Scientist: The target is large ribosomal subunit protein bL21: MYAIIESGGKQYKVQEGSAINVEKLDAEVGTTVEISKVLLVGNDGKVTVGTPVVEGSKVVAKILEHGKAKKVIAFRYKPKKHVRVKKGHRQPYTKIAIESISI

The starting nanobody, numbered sequentially along its chain, is: QLQLVESGGGLVQPGGSLRLSCEASGFTFSSNIMYWYRQAPGKQRELVAFITARGTANYADSVKGRFTISRDNAKNTVYLQMNSLRPEDTAIYYCAKNSSPRPDSGFYWGKGTPVTVSS

This is the structural model for those sequences.
Amino acid sequence: MYAIIESGGKQYKVQEGSAINVEKLDAEVGTTVEISKVLLVGNDGKVTVGTPVVEGSKVVAKILEHGKAKKVIAFRYKPKKHVRVKKGHRQPYTKIAIESISI
Amino acid sequence: QLQLVESGGGLVQPGGSLRLSCEASGFTFSSNIMYWYRQAPGKQRELVAFITARGTANYADSVKGRFTISRDNAKNTVYLQMNSLRPEDTAIYYCAKNSSPRPDSGFYWGKGTPVTVSS
């Protein structure tokens, strides 16, 4: 069984036992959360597509850690000064364990 | 009374191996996800691995390919086989489970077993 979930405006394909990095969540490490934005569930070759979500489904996840992604370089263009501002940026993330998927 | 008792820690040379055990009691072990965490001095606890009730394992990037988590439901025990140990693996290793099956704030932690990797 797998699901497509939405969290923080992004979609993720998950199975029980998956660990994924999602957009940062405001929950402490060790907290269990329910994700109700389940867009699709695949089970034994049968696919249930949400309209927009699969009603009655939930994904239970555990907050494993919070961190920042690898550094990326962001540019700000300042036309009047013709200065390229080079800033390091590390996107905040939350790693979650997928504990269960139910429908 | 819920208990998690870790064992198998000790002093080992770099490149060596250790097998940690966590013996559980006071709950239905076979239906629970089990976690290994570690805490080095002056650092936060960090995930090492977890294993689902069905036996699906997941690992932190820093230990993939070197550590193997497994479980024996007949013995209510979760294991961590640690191979190719490095000084960076030096920590107190903790077994953990969810404190409740419902959304909540917590883990239940064992007392930990110390692992030192040093020449």
């Amino acid at each position: 069984m797998y699901a497509i979930i939405e969290s923080g405006g992004k979609q993720y394909k998950v199975q029980e036992g998956s660990a994924i990095n999602v957009e940062k969540l405001d929950a402490e490490v060790g907290t269990t959360v329910e994700i109700s934005k389940v867009l699709l569930v695949g089970n034994d070759g049968k696919v249930t597509v949400g309209t927009p979500v699969v009603e009655g489904s939930k994904v239970v996840a555990k907050i494993l850690e919070h961190g920042k992604a690898k550094k990326v370089i962001a540019f700000r263009y300042k036309p009047k000064k013709h200065v390229r501002v080079k800033k390091g940026h590390r996107q905040p993330y939350t790693k979650i364990a997928i504990e269960s998927i139910s429908i | 009374q819920l208990q998690l008792v870790e064992s198998g820690g000790g002093l080992v040379q770099p490149g060596g191996s250790l097998r940690l055990s966590c013996e559980a009691s006071g709950f239905t072990f076979s239906s629970n996800i089990m976690y290994w965490y570690r805490q080095a001095p002056g650092k936060q606890r960090e995930l090492v691995a977890f294993i689902t009730a069905r036996g699906t394992a997941n690992y932190a990037d820093s230990v993939k390919g070197r550590f193997t988590i497994s479980r024996d439901n007949a013995k209510n025990t979760v294991y961590l086989q640690m191979n190719s140990l490095r000084p960076e693996d030096t920590a107190i290793y903790y077994c953990a489970k969810n404190s409740s099956p419902r959304p909540d704030s917590g883990f239940y932690w064992g007392k930990g077993t110390p692992v030192t990797v040093s020449s």

Colleague: All structures and binding outcomes here are computed predictions, not measurements.

Scientist: What's the likely effect of F50A?

Colleague: Likely a loss in binding. The binder's Phe50, in CDR2, rests against target Gly17, Ala19, Leu64 and Ala97. With alanine, no reliable pose emerges, probably because a methyl group cannot cover that largely nonpolar patch.

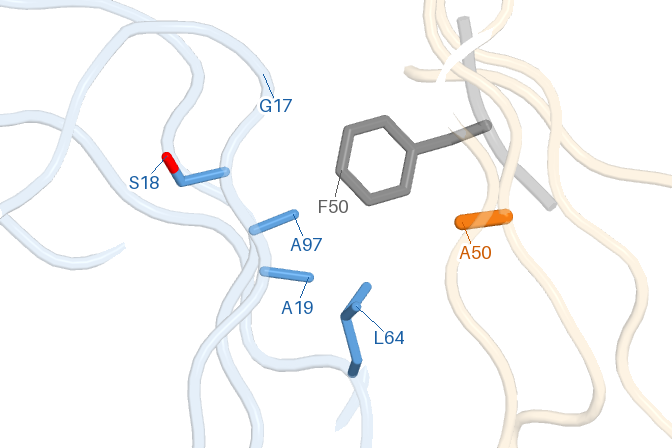
F50A, with the old side chain gray, the new one orange, and target residues including Gly17, Ala19, Leu64 and Ala97 blue. These views use one predicted model apiece and draw its polar contacts as dashes; the text counts only contacts that most of the models share.

Scientist: Would P103R help or hurt the interaction?

Colleague: Neither, really, in the prediction. Pro103 in CDR3 only grazes target Thr32, and arginine finds no lasting partner. The parent stays.

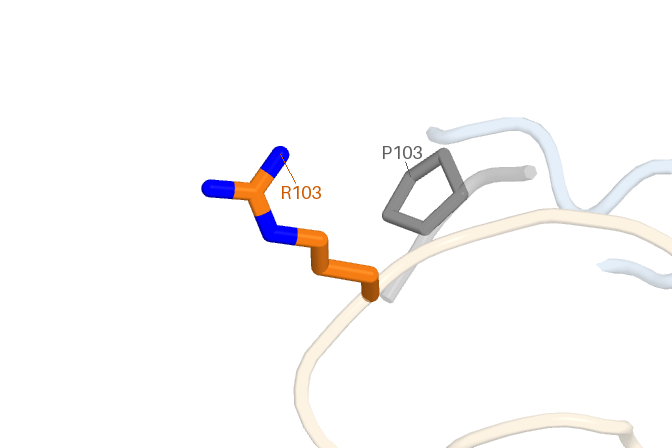
P103R, with the old binder laid onto the new pose.

Scientist: Would F50W strengthen the binder's grip?

Colleague: No, it weakens the predicted grip. With tryptophan at this CDR2 position, the binder cannot be placed with confidence. The patch around target Ala19 and Ala97 seems to need a particular shape as well as a hydrophobic partner.

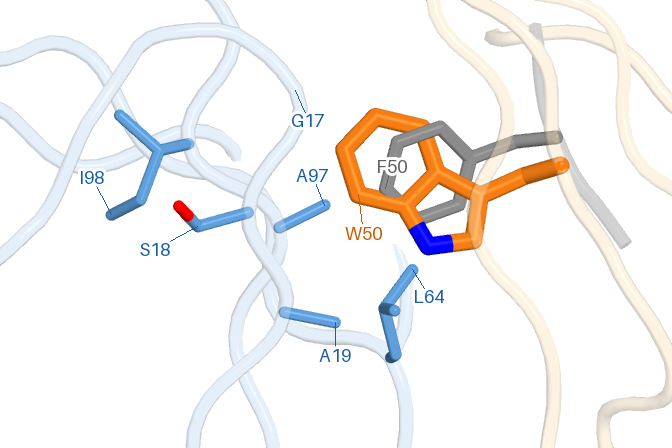
F50W beside target Gly17, Ala19, Leu64 and Ala97.

Scientist: Is binding better after D104G, or not?

Colleague: Better, as modelled, and this mutant becomes the parent. Asp104 in CDR3 only brushes target Thr31, whereas Gly104 makes a backbone-to-backbone hydrogen bond with target Thr32. The binder's Ser105 also gains bonds to Thr32, through both backbone and side chain. Glycine's flexibility may let the loop settle along that strand.

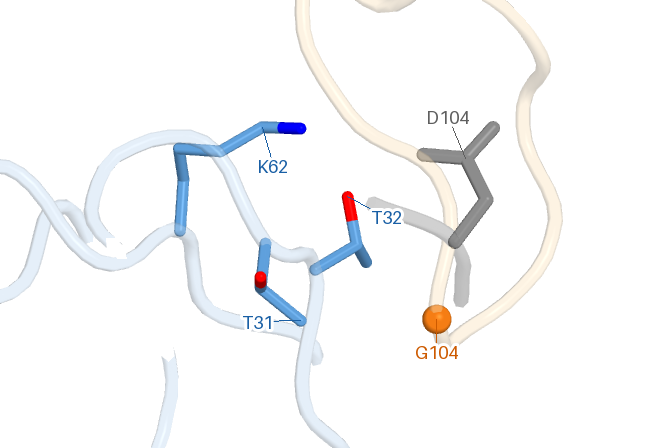
D104G beside target Thr31, Thr32 and Lys62.

Scientist: If we make F107D, do we lose affinity?

Colleague: Yes, predicted affinity falls sharply. Phe107 in CDR3 lies against target Gly30 and Lys62, and aspartate leaves the pose uncertain. A possible charge pair with lysine apparently cannot replace the ring's broad surface.

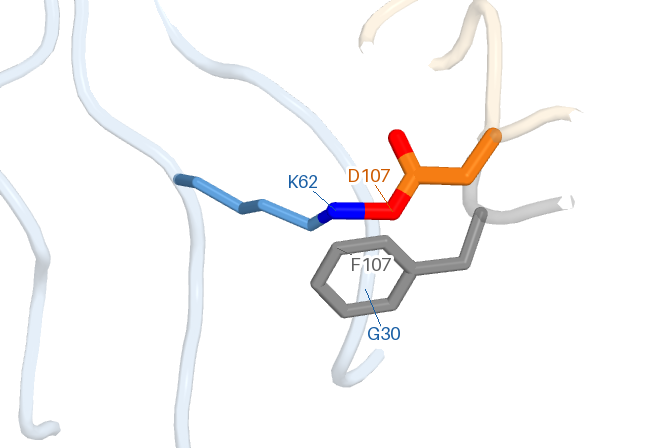
F107D beside target Gly30 and Lys62.

Scientist: Is F107W likely to be harmful to binding?

Colleague: Yes, likely very harmful. Tryptophan keeps the position aromatic, yet yields no dependable pose. Its larger ring may not fit where phenylalanine meets target Gly30 and Lys62.

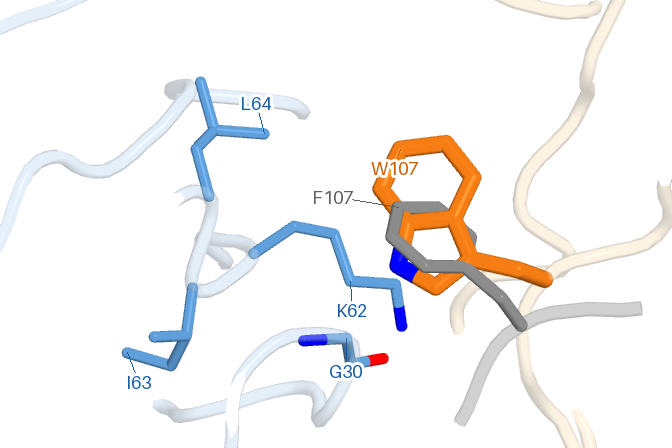
F107W beside target Gly30, Lys62, Ile63 and Leu64.

Scientist: What's the likely effect of N98L with G106E?

Colleague: Likely a large loss in binding. In the parent's CDR3, Asn98 hydrogen-bonds to target Lys62 and Glu99, and the Gly106 backbone bonds to that same lysine. The mutant has no trustworthy pose. Leucine lacks the bonding amide, and glutamate adds charge near an acidic part of the target, but their effects cannot be separated.

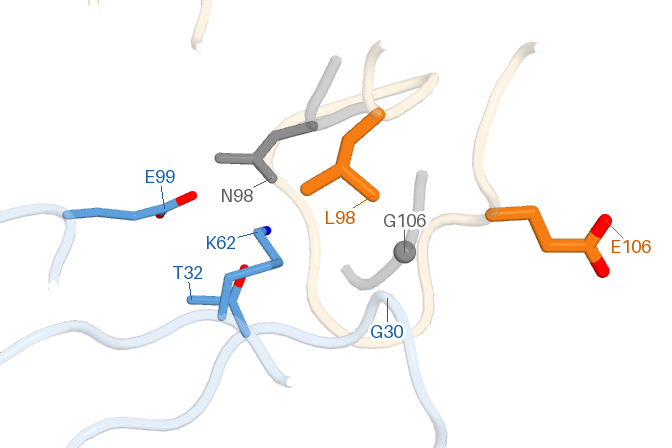
N98L and G106E beside target Gly30, Thr32, Lys62 and Glu99.

Scientist: Would I33N with N58V help or hurt?

Colleague: Hurt, by prediction. In CDR1, Asn33 trades isoleucine's packing against target Glu99 for a hydrogen bond. In CDR2, Val58 loses asparagine's bond to the backbone of target Gly17 and only skims Gly17 and Ala19. Either swap could be responsible.

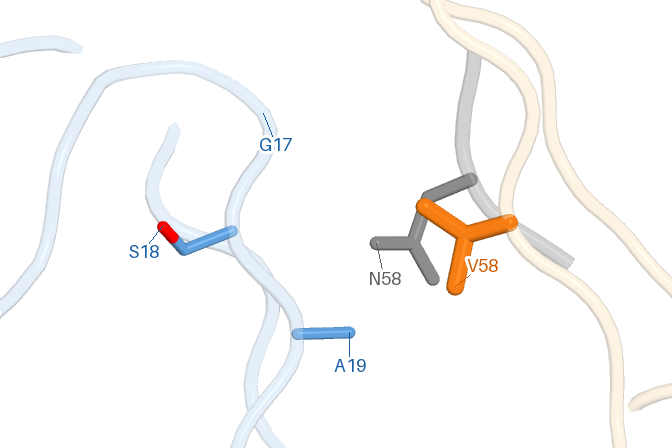
N58V beside target Gly17, Ser18 and Ala19.

Scientist: Would I33A with G106K strengthen the grip?

Colleague: Yes, it strengthens modelled binding, and both swaps enter the parent. Ala33 still sits against target Glu99. Gly106 offers a backbone bond to target Lys62, while Lys106 brings a side chain that lies against target Thr31. In CDR2, Thr52 and Arg54 gain packing with target Glu16, and Thr56 with target Gly17, though Phe50 leaves target Ala19. Neither swap can take the credit alone.

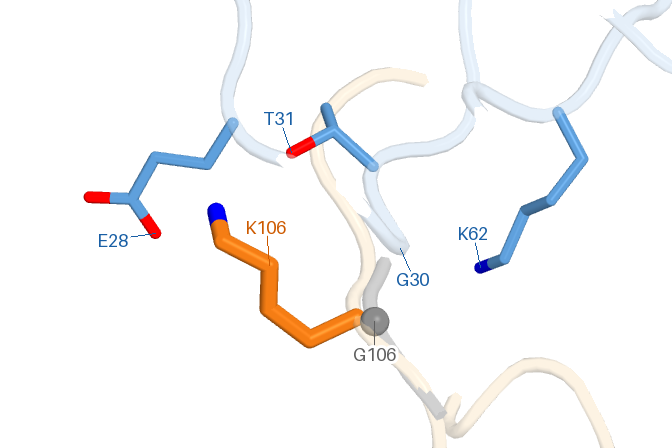
G106K beside target Glu28, Gly30, Thr31 and Lys62.

Scientist: Is binding better after S105H, or not?

Colleague: It's predicted to be far worse. Histidine keeps this CDR3 position's backbone bonds to target Thr32 and Lys62, but loses serine's side-chain bond to Thr32. The binder's Pro103 also leaves target Glu34, although its Ser100 gains a backbone bond to target Thr32. A small hydroxyl seems to suit this close approach to the strand.

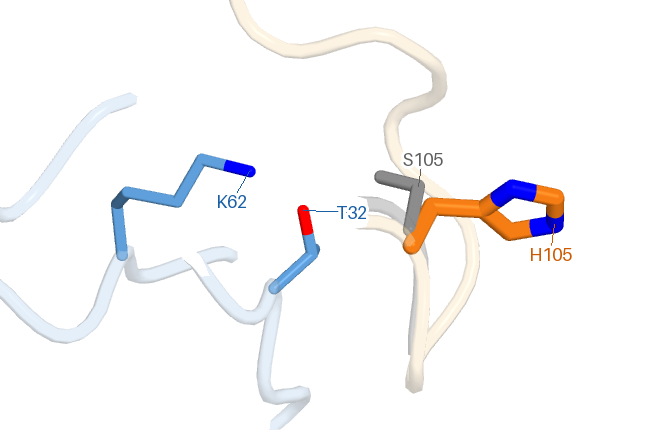
S105H beside target Thr32 and Lys62.

Scientist: If we make T52S, do we lose affinity?

Colleague: Yes, computed affinity falls. Thr52 in CDR2 hydrogen-bonds to target Glu16 and nestles against Glu16 and Glu99; serine keeps only the Glu16 packing. The binder's Lys106 also loses its packing with target Thr31, while its Phe50 regains target Ala19. Threonine's methyl probably fills space and orients the hydroxyl.

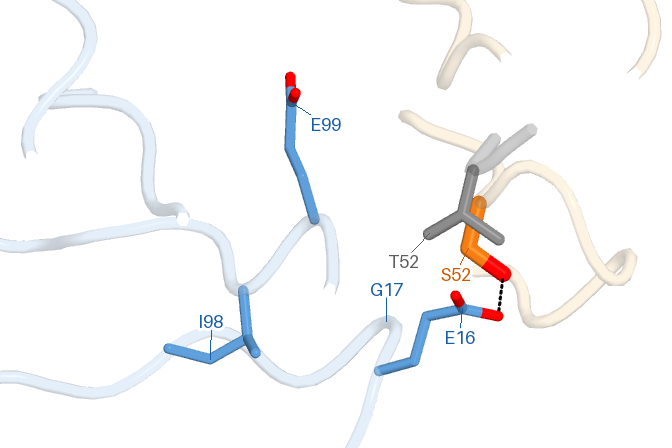
T52S beside target Glu16, Gly17 and Glu99.

Scientist: Is N98Y with G104S likely to be harmful?

Colleague: Yes, likely very harmful. In CDR3, Tyr98 meets target Gly30, Lys62 and Leu64 and bonds to the target's Ile63 backbone, but gives up asparagine's bonds to target Thr32, Lys62 and Glu99. Binder positions 104 and 105 both lose their backbone pairing with Thr32. Either swap might pull the loop off the strand.

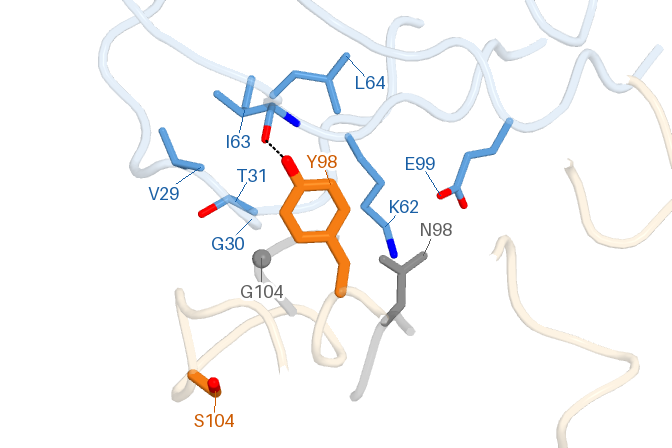
N98Y and G104S beside target Gly30, Lys62, Ile63, Leu64 and Glu99.

Scientist: What's the likely effect of F50L with R54S?

Colleague: Likely a large loss. In CDR2, Phe50's packing with target Gly17 and Ala97 gives way to leucine's glancing contact with Leu64 and Ala97, and Ser54 lacks arginine's hold on target Glu16. The binder's Ala33 and Thr52 lose packing too, though its Tyr37 gains a bond to the target's Leu64 backbone. Both smaller side chains may contribute.

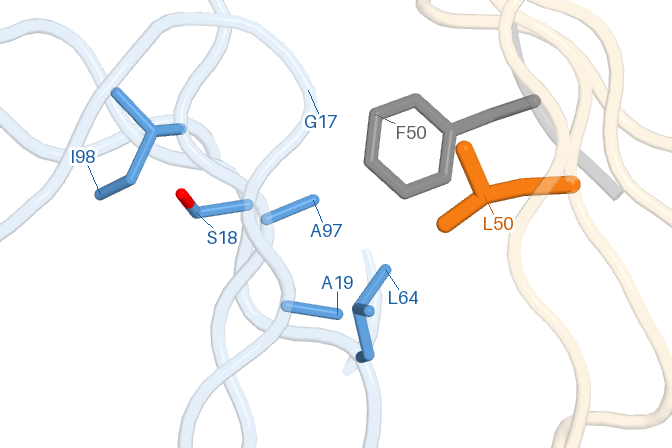
F50L beside target Gly17, Ala19, Leu64 and Ala97.

Scientist: Would A57L help or hurt?

Colleague: It's expected to hurt. Either residue at this CDR2 position hardly reaches target Gly17, and the binder's Thr56 and Lys106 even gain packing with target Glu16 and Glu28, respectively. The contacts don't explain the loss.

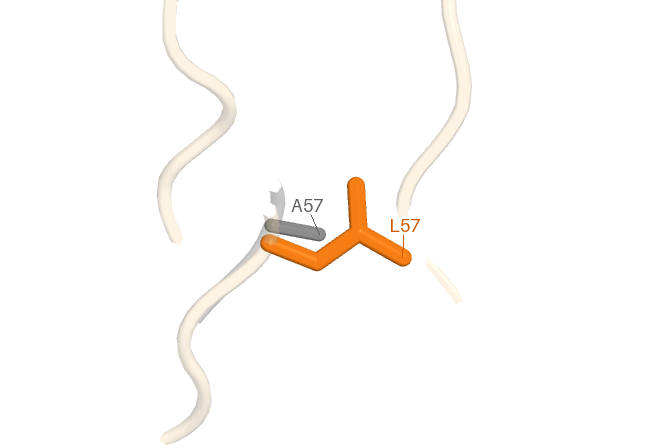
A57L, with no target residue close enough to draw.

Scientist: Would F107H strengthen the grip?

Colleague: No, the modelled grip weakens. Histidine keeps phenylalanine's packing with target Gly30 and Lys62 and adds hydrogen bonds to both. However, the binder's Tyr35 leaves target Leu64, and its Asn98 packing and Ser105 backbone bond with target Lys62 disappear. The polar ring may disturb how its neighbours hold that lysine.

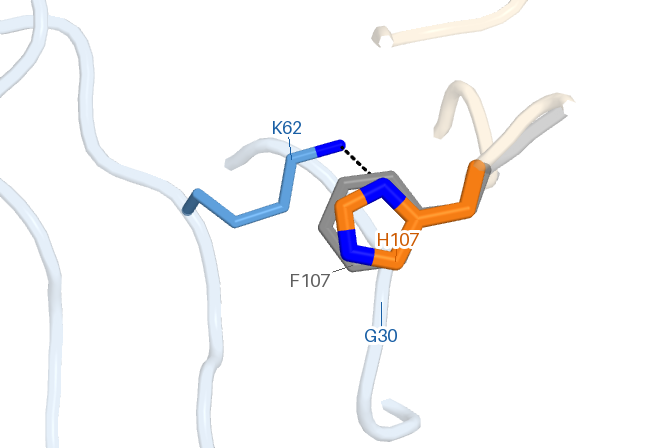
F107H beside target Gly30 and Lys62.

Scientist: Is binding better after T56G, or not?

Colleague: Far better, in the prediction, so this becomes the parent. Thr56 in CDR2 presses against target Gly17, whereas glycine only brushes Glu16 and Gly17. The binder's Tyr35 and Lys106 also lose packing with target Leu64 and Thr31, respectively. These contacts don't account for the gain; perhaps glycine lets the CDR2 turn relax.

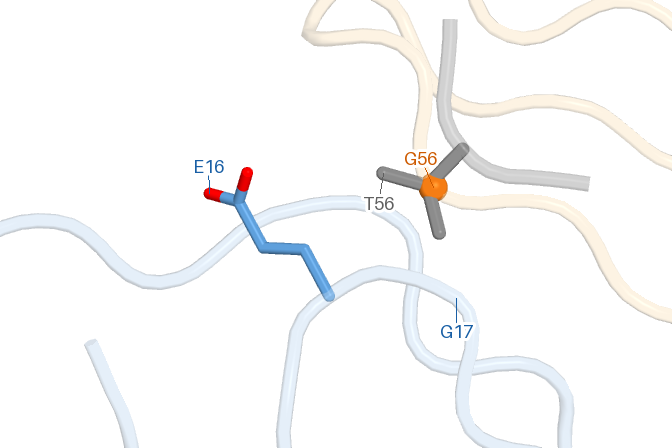
T56G beside target Glu16 and Gly17.

Scientist: If we make R102K, do we lose affinity?

Colleague: No, predicted affinity is roughly kept. Both positive side chains at this CDR3 position merely skim target Thr32, so little seems at stake. The parent keeps arginine.

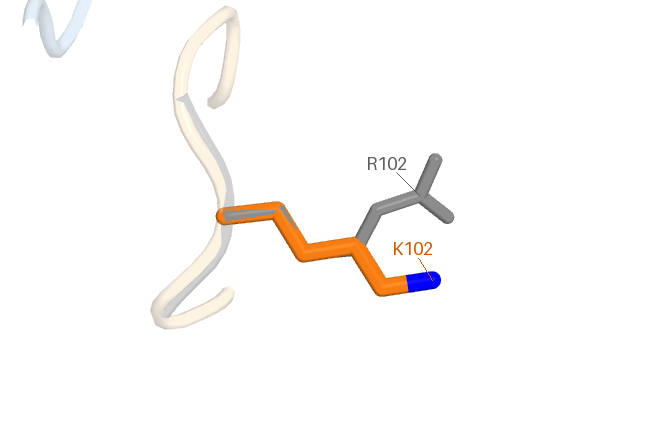
R102K, with no target residue close enough to draw.

Scientist: Is A33N with R102Y likely to be harmful?

Colleague: Yes, likely very harmful. The binder's Asn33 scarcely meets target Glu99, where alanine packs, and its Tyr102 grazes target Thr32 as arginine does. Binder Tyr35 loses packing with target Lys62 and Glu99, and binder Thr52 with target Glu16, while new contacts gather at target Leu64. That suggests a shifted binder, though neither swap is isolated.

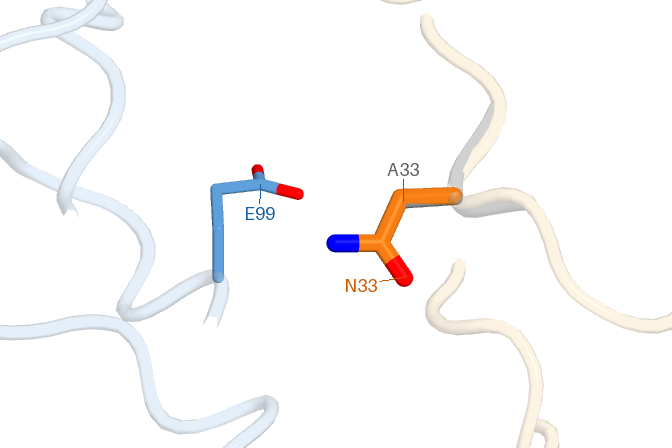
A33N beside target Glu99, with the old binder laid onto the new pose.

Scientist: What's the likely effect of F50Y?

Colleague: Likely a large loss. Tyrosine keeps target Ala97 and picks up Leu64, but loses Gly17 and Ala19. The binder's Tyr35 stops packing against target Glu99, though its Lys106 regains packing with target Thr31. The added hydroxyl may displace the ring from its nonpolar seat.

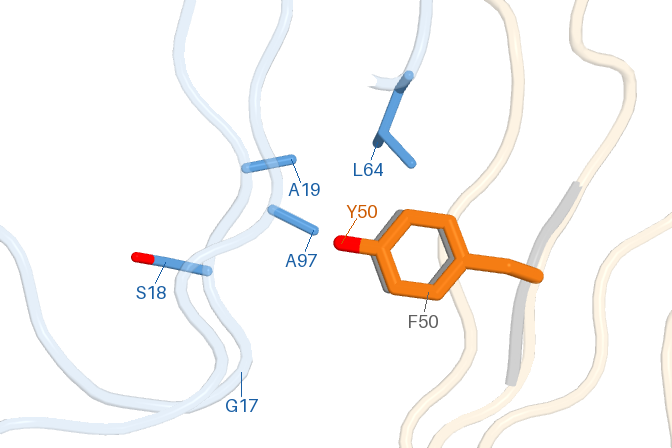
F50Y beside target Gly17, Ala19, Leu64 and Ala97, with the old binder laid onto the new pose.

Scientist: Which mutant is best overall?

Colleague: The one carrying I33A, T56G, D104G and G106K, predicted to bind far better than the start, with a confidently modelled interface: QLQLVESGGGLVQPGGSLRLSCEASGFTFSSNAMYWYRQAPGKQRELVAFITARGGANYADSVKGRFTISRDNAKNTVYLQMNSLRPEDTAIYYCAKNSSPRPGSKFYWGKGTPVTVSS

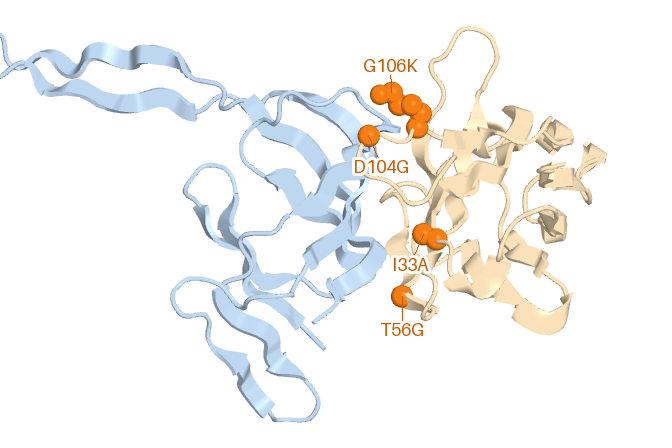
The final complex, with the target pale blue, the binder pale orange and side chains that differ from the start as orange spheres.

Scientist: So what does this target want from a binder?

Colleague: The predictions favor phenylalanine at binder position 50, over target Gly17, Ala19 and Ala97, and at 107, against target Gly30 and Lys62. In CDR3, they favor small Gly104 and Ser105 pairing with the backbone of target Thr32, and Asn98's amide linking target Thr32, Lys62 and Glu99. Binder Lys106, favored together with Ala33, forms a salt bridge with target Glu28 and a hydrogen bond with Thr31.

In CDR1 and CDR2, the favored design sets compact Ala33 and hydrogen-bonding Tyr35 against target Glu99, branched Thr52 and positive Arg54 against target Glu16, and polar Asn58 at the backbone of target Gly17. Binder positions 56 and 57 do best small, as glycine and alanine, while framework Leu47 covers target Leu64.

The predictions disfavor resizing either phenylalanine or making it polar, adding bulk at binder positions 57 or 105, and removing Thr52's methyl. Replacing binder Arg54, Asn58 or Asn98, or putting asparagine at 33, also looks risky, though that evidence comes only from paired swaps.